Student: What is the target?

Tutor: A hemolysin-type calcium-binding protein from Roseinatronobacter monicus, possibly just one domain of it. The site is a set of short strands and their neighboring loops.

Student: The target sequence is: MGGAGDDTLVGAALDDSGQDRSGANFLNGGAGDDLLIAGQGDTLSGGEGADQFALGDWLAGGAPALIVDYSPEVDQIVLHYDPDRLTQPEVSVTFDATQPDTADIRVNGQIIAHVANASGLTADAIAVVAGYPEAIAAE

The starting design, a 75-residue minibinder, is: RSHRTIIRLGGVTFIFGDDAMRRNPERFLRRLRRMASALRREIDSGRLDPATRELYENALAALEEFIRRFVAANQ

Predicted starting complex, target first:
Amino acid sequence: MGGAGDDTLVGAALDDSGQDRSGANFLNGGAGDDLLIAGQGDTLSGGEGADQFALGDWLAGGAPALIVDYSPEVDQIVLHYDPDRLTQPEVSVTFDATQPDTADIRVNGQIIAHVANASGLTADAIAVVAGYPEAIAAE
Amino acid sequence: RSHRTIIRLGGVTFIFGDDAMRRNPERFLRRLRRMASALRREIDSGRLDPATRELYENALAALEEFIRRFVAANQ
Repeated sequence: MGGAGDDTLVGAALDDSGQDRSGANFLNGGAGDDLLIAGQGDTLSGGEGADQFALGDWLAGGAPALIVDYSPEVDQIVLHYDPDRLTQPEVSVTFDATQPDTADIRVNGQIIAHVANASGLTADAIAVVAGYPEAIAAE
Repeated sequence: RSHRTIIRLGGVTFIFGDDAMRRNPERFLRRLRRMASALRREIDSGRLDPATRELYENALAALEEFIRRFVAANQ
């Protein structure tokens, strides 16, 4: 049960400097409670269940990831950062008038993700965590 | 822990969770089309920088080709 439906999907492939150098990927969690770790330019769908979208400072400087089906009732967006490189990330969420339902997530002013159908999303809804997810953590 | 399906098409990698394609092909297809629609909306918004727009356009083309193949393989 748990292992069959609950997946960890990794779109980021970090180089030695902590930068994501993978090409764009499509991550689709499907059923179950999934962890989706975004890479630059990735398109993510959690699907059914309570999913976690892991974003991070490794996304800065590249094309933003696109989350297509965030469900605020059950899903969680988490921003990870490397405390050895960044002491306190400043997270903001803004909306462009041309896309009023799409949230733009920024860290220190740099856009890292678009979240479709996320009107009402605020920075308070984004958990900020020092350290990277285990699947991509160095060492 | 990982029963992921990984497919490369058009320079883009598709990573799917456990048995999503086989368990419910119609729901899987609807989800792919939703992803395509979201990408198309962002591309057409006029607000993306040129590099991001090009990357999203390439990704959408790969996704549309994947959808075509998936439909053909499932009737």

How do they meet?

Tutor: A binder strand pairs with the target's backbone at Phe26 and Asn28, and two helices lie across the adjoining surface. All structures and binding outcomes here are predictions from modeled interfaces, not measurements.

Student: With the start as our working design, what do R4Y, T13S, R31Y and T52M do?

Tutor: Predicted affinity falls sharply. Before, the binder's Arg4 and Thr13 hydrogen-bond to the target's backbone, Arg31 lies against target Asn28, and Thr52 against target Pro64. The mutant has no reliable placement, so no single replacement can be blamed.

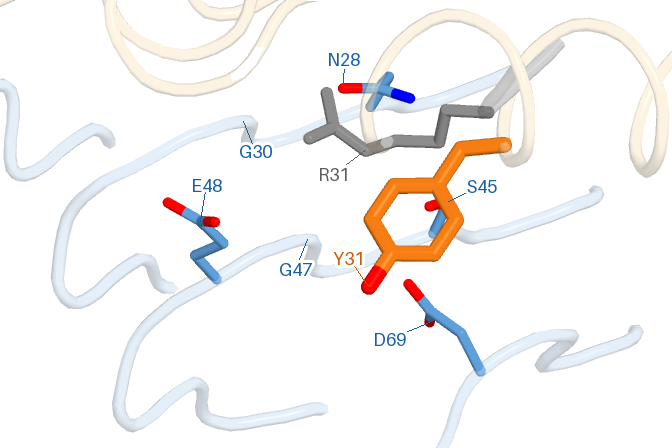
R31Y near target Asn28, Ser45 and Glu48, with the old side chain gray, the new one orange and target residues blue. The close-ups each come from a single predicted structure, whose polar contacts are dashed; the text counts only contacts that most of the models share.

Student: What about R1Y, R27I, E42D and L63V?

Tutor: Predicted binding is greatly reduced, and the docking is uncertain. Isoleucine cannot keep Arg27's salt bridge to target Glu48, while the shorter side chains at 42 and 63 may fall short of target Leu66 and Phe26.

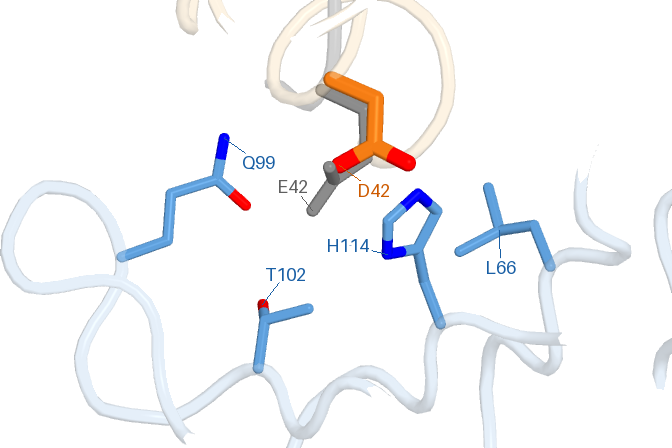
E42D beside target Leu66 and His114.

Student: And L39V alone?

Tutor: Predicted affinity falls. The binder's Leu39 rests on target Phe26 and Leu66, whereas valine meets Thr43 instead. Leucine's extra length probably lets it span that hydrophobic patch.

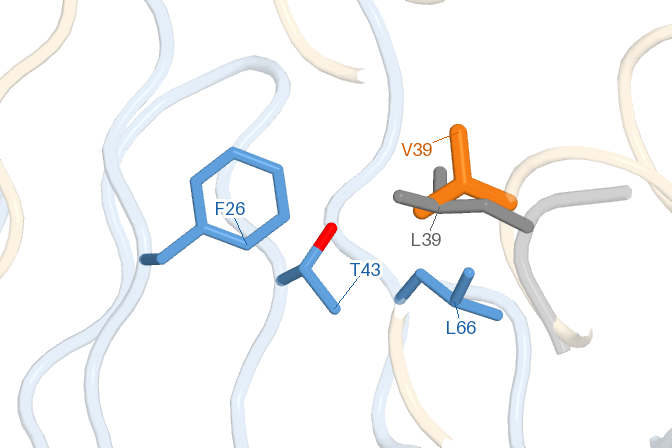
L39V among target Phe26, Thr43 and Leu66.

Student: How do F14Y, D18W and R47A fare?

Tutor: Predicted binding is much reduced, with no dependable bound arrangement. Alanine gives up Arg47's salt bridge to target Asp104 and hydrogen bond to His114. Tyrosine adds a hydroxyl to a ring that contacts target Phe26, and tryptophan adds bulk near target Asp7. Any of these could contribute.

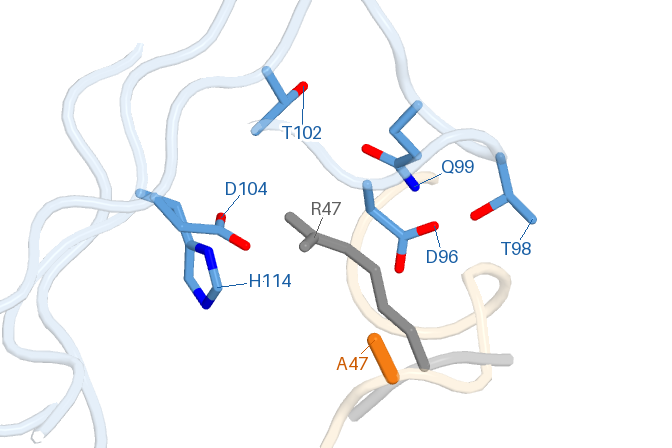
R47A near target Asp96, Asp104 and His114.

Student: What does S2N do?

Tutor: Predicted binding is essentially unchanged. Neither side chain holds a steady contact with the target, and the working design stays the same.

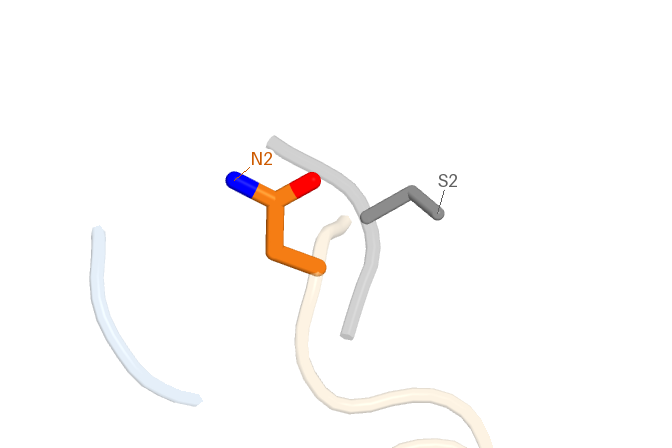
S2N, with no target residue close enough to be drawn.

Student: And L55V?

Tutor: Predicted affinity rises. On the binder's second helix, leucine touches target Ala24 and Gly41, while valine settles against Ala63. The smaller side chain may seat the helix better, though the contacts alone don't establish why. This becomes the working design.

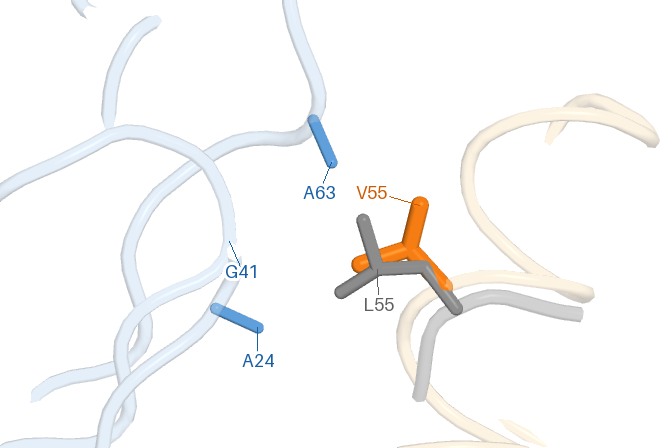
L55V among target Ala24, Gly41 and Ala63.

Student: What happens with V12I, F14L, L39F and L63M?

Tutor: There is a steep fall in predicted affinity, and no trustworthy pose. All the original side chains gather around target Phe26. The replacements are hydrophobic too, which suggests that shape matters here.

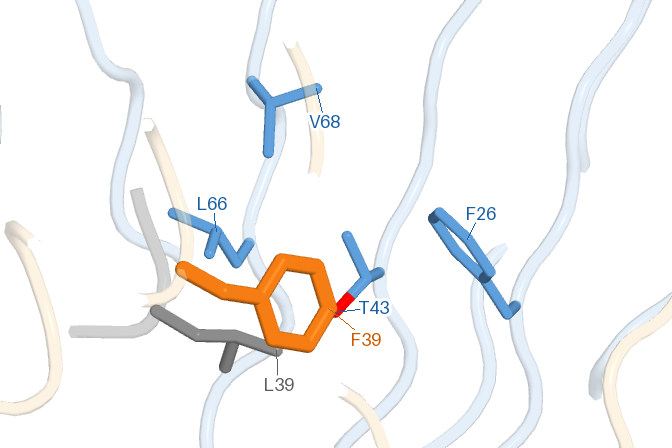
L39F beside target Phe26, Thr43 and Leu66.

Student: Suppose we take D18S, L39R, E42I and L63R.

Tutor: Predicted binding is heavily reduced, and the binder finds no clear position. Serine removes a negative charge near target Asp7, but arginines replace leucines that cover target Phe26. Burying those charges would probably be costly.

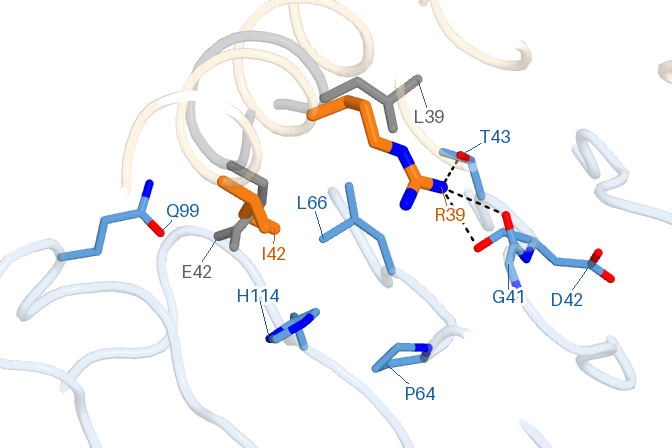
L39R and E42I near target Thr43, Leu66 and His114.

Student: How about V12A, A20S, R47K and L48K?

Tutor: This mutant's predicted affinity falls. The binder's Ala12 still touches target Phe26, Ser20 makes no steady contact, and Lys48 leans on target His114. Lys47 pairs with target Asp96 but loses arginine's links to Asp104 and His114, perhaps because lysine cannot bridge as many partners.

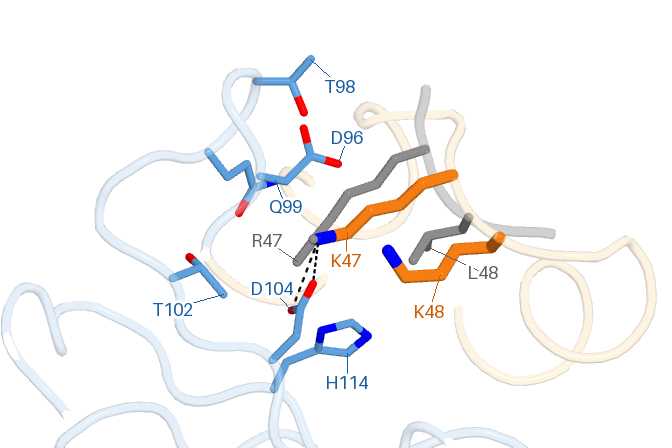
R47K and L48K near target Asp96, Asp104 and His114.

Student: What does A20H change?

Tutor: Predicted binding stays about level. Unlike alanine, histidine reaches target Gly30 and hydrogen-bonds to the backbone of Ala31. Those contacts bring no evident gain, and it is not kept.

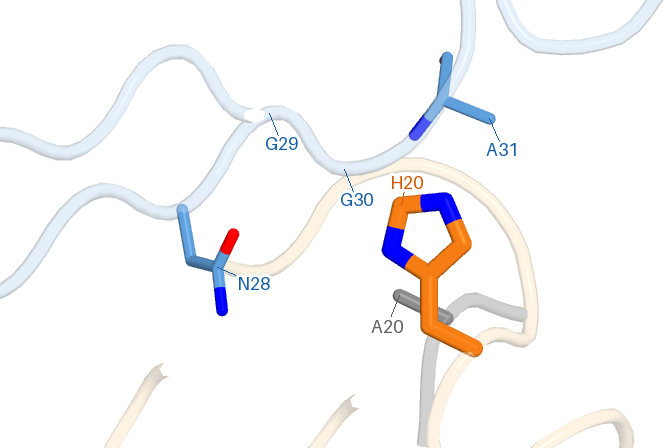
A20H beside target Gly30 and Ala31.

Student: And S2N, R31E and E42M together?

Tutor: Predicted binding is improved. The binder's Glu31 hydrogen-bonds to target Asn28, where arginine lay against Gly30 and Gly47. Met42 keeps the contact with target Leu66 and adds His114, plausibly a better nonpolar cover than glutamate. S2N was neutral earlier, so the other two are likelier contributors, though neither is isolated. All three enter the working design.

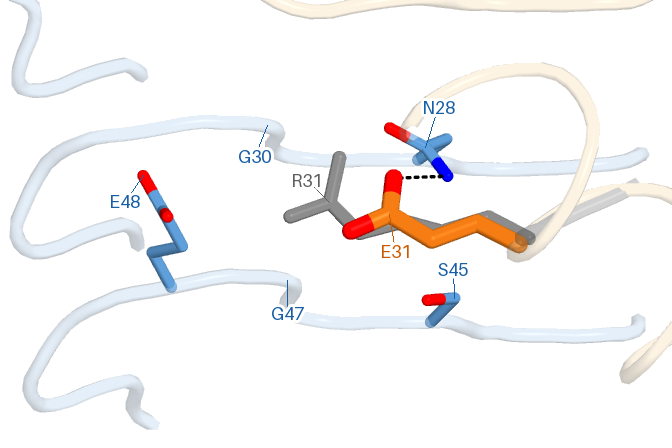
R31E near target Asn28, Gly30 and Gly47.

Student: What about D18E?

Tutor: Predicted affinity holds roughly steady. The backbone hydrogen bond to target Asp7 survives, although glutamate brings its charge close to that acid. The working design keeps aspartate.

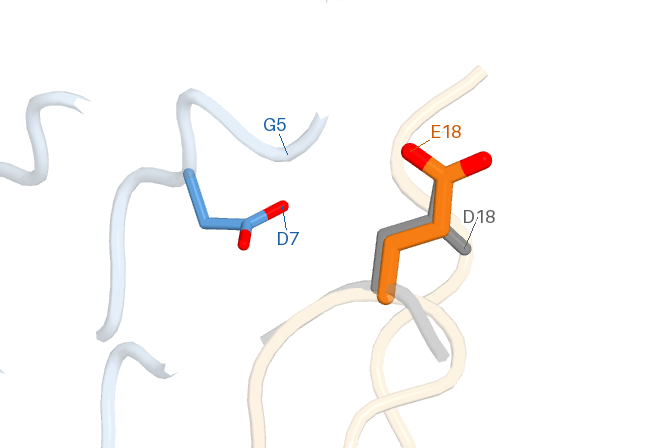
D18E beside target Gly5 and Asp7.

Student: How do F14Q, F16W and M42W compare?

Tutor: Predicted affinity falls a long way. Each position keeps its target partners, but the binder's Glu31 loses its bond to target Asn28 and Met35 leaves target Val68. Polar glutamine may be a poor neighbor for target Phe26, and the tryptophans may crowd the helix.

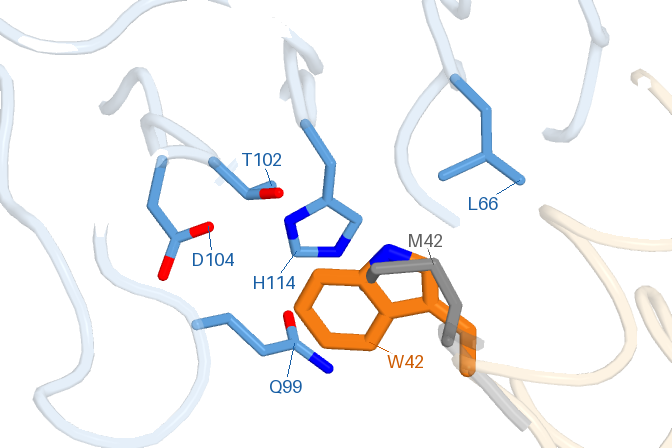
M42W near target Leu66 and His114.

Student: And V12Y, F14H and A59V?

Tutor: Predicted binding is strongly reduced. The binder's Tyr12 trades target Phe26 for Ala24, while His14 and Val59 stay on the ring. Binder Met35 loses target Leu44 and Val68, hinting that the altered packing shifts the first helix.

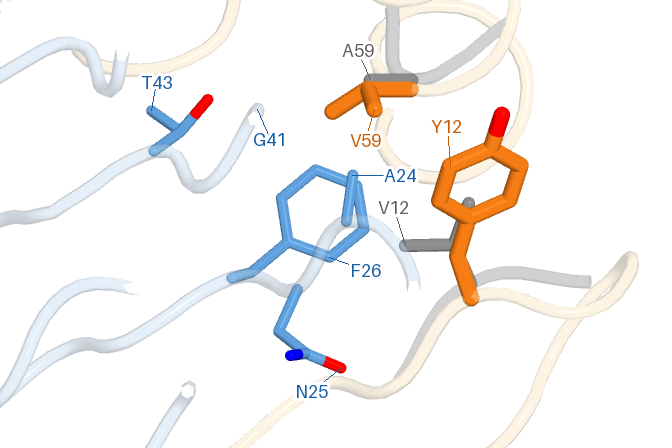
A59V and V12Y near target Ala24, Asn25 and Phe26.

Student: What comes of R4P, G11E, V12T and D18E?

Tutor: Predicted affinity rises. The binder's Pro4 rests on target Leu9, where arginine only grazed Thr8. Thr12, shaped like valine, stays on target Phe26, and neighboring Thr13 gains a backbone hydrogen bond to target Asn25. Glu11 makes no steady contact, and D18E alone was neutral. A better-seated strand may explain the gain. All four join the working design.

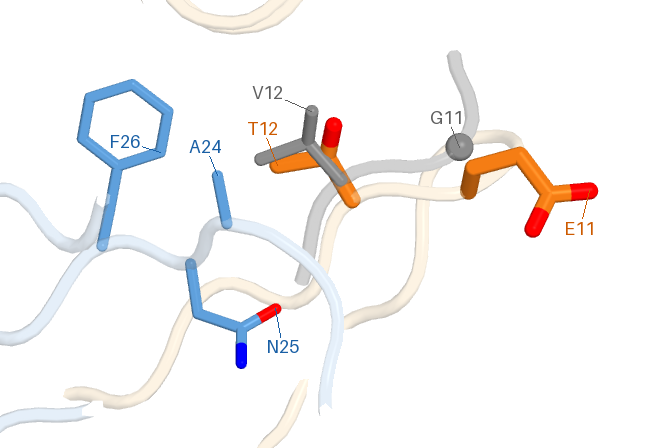
V12T and G11E beside target Ala24, Asn25 and Phe26.

Student: What about N2S, F14M, E31D and A59F?

Tutor: The result is a large fall in predicted affinity, although the binder's Ser2 adds a hydrogen bond to target Asp7. The shorter Asp31 hardly reaches target Asn28, and Met14 offers target Phe26 no aromatic ring. Phe59 extends to target Asn25, possibly displacing binder Thr13, which loses its bond there.

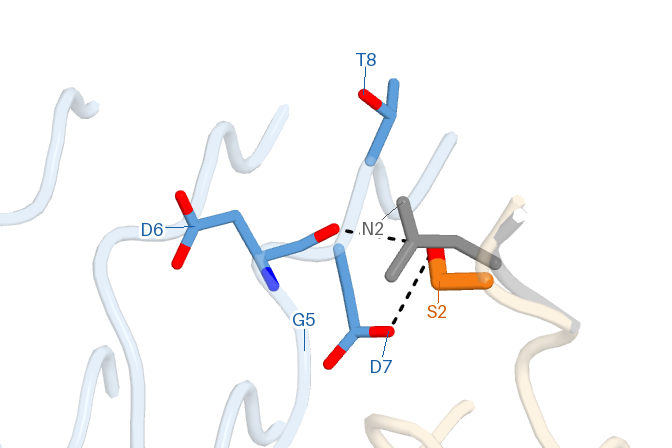
N2S near target Asp6 and Asp7.

Student: And T12V, E18D, M42L and V55H?

Tutor: Predicted binding is reduced. Positions 12 and 42 keep their partners, Asp18 eases the charge proximity to target Asp7, and His55 adds target Ala24, which leucine also touched. However, binder Thr13 loses target Asn25, and binder Tyr56 loses target His114. Bulk at 55 may again hinder seating, though it isn't isolated here.

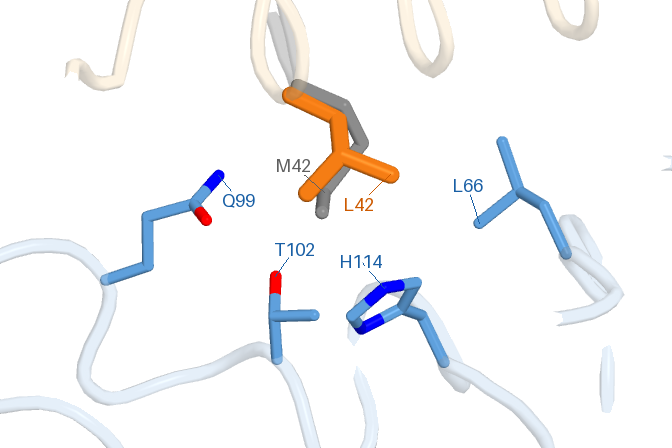
M42L beside target Leu66 and His114.

Student: Which design is best overall?

Tutor: The working design carrying S2N, R4P, G11E, V12T, D18E, R31E, E42M and L55V. Its modeled interface is confident, and predicted binding is greatly improved over the start.

Its sequence is: RNHPTIIRLGETTFIFGEDAMRRNPERFLRELRRMASALRRMIDSGRLDPATREVYENALAALEEFIRRFVAANQ

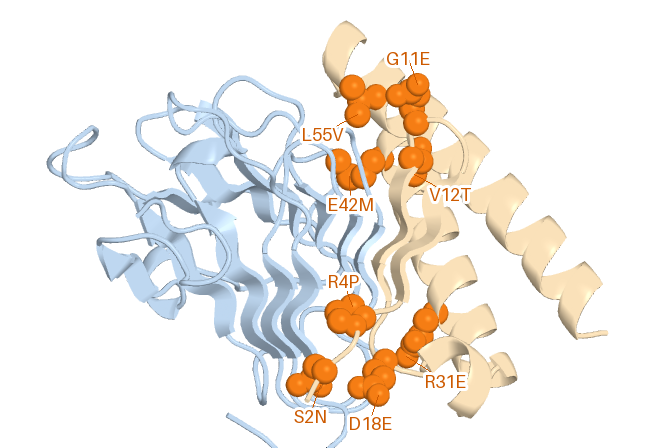
The final complex, with the target pale blue, the binder pale orange and side chains that differ from the start as orange spheres.

Student: So what does this target want from a binder?

Tutor: The predictions favor a strand whose residues 13, 15 and 17 pair with the target's backbone, and closely fitted packing around target Phe26 from binder Phe14, Met35, Leu39, Ala59 and Leu63. Single replacements support leucine over valine at 39, and valine over leucine at 55.

Grouped replacements suggest, less firmly, proline at binder position 4, threonine at 12, glutamate at 31 for target Asn28, and methionine at 42 for target Leu66 and His114. Binder Arg27 and Arg47 supply salt bridges to target Glu48 and Asp104.

The predictions argue against burying charge or adding bulk around target Phe26. Every mutant replacing binder Phe14 or Leu63 fares far worse, though always alongside other changes.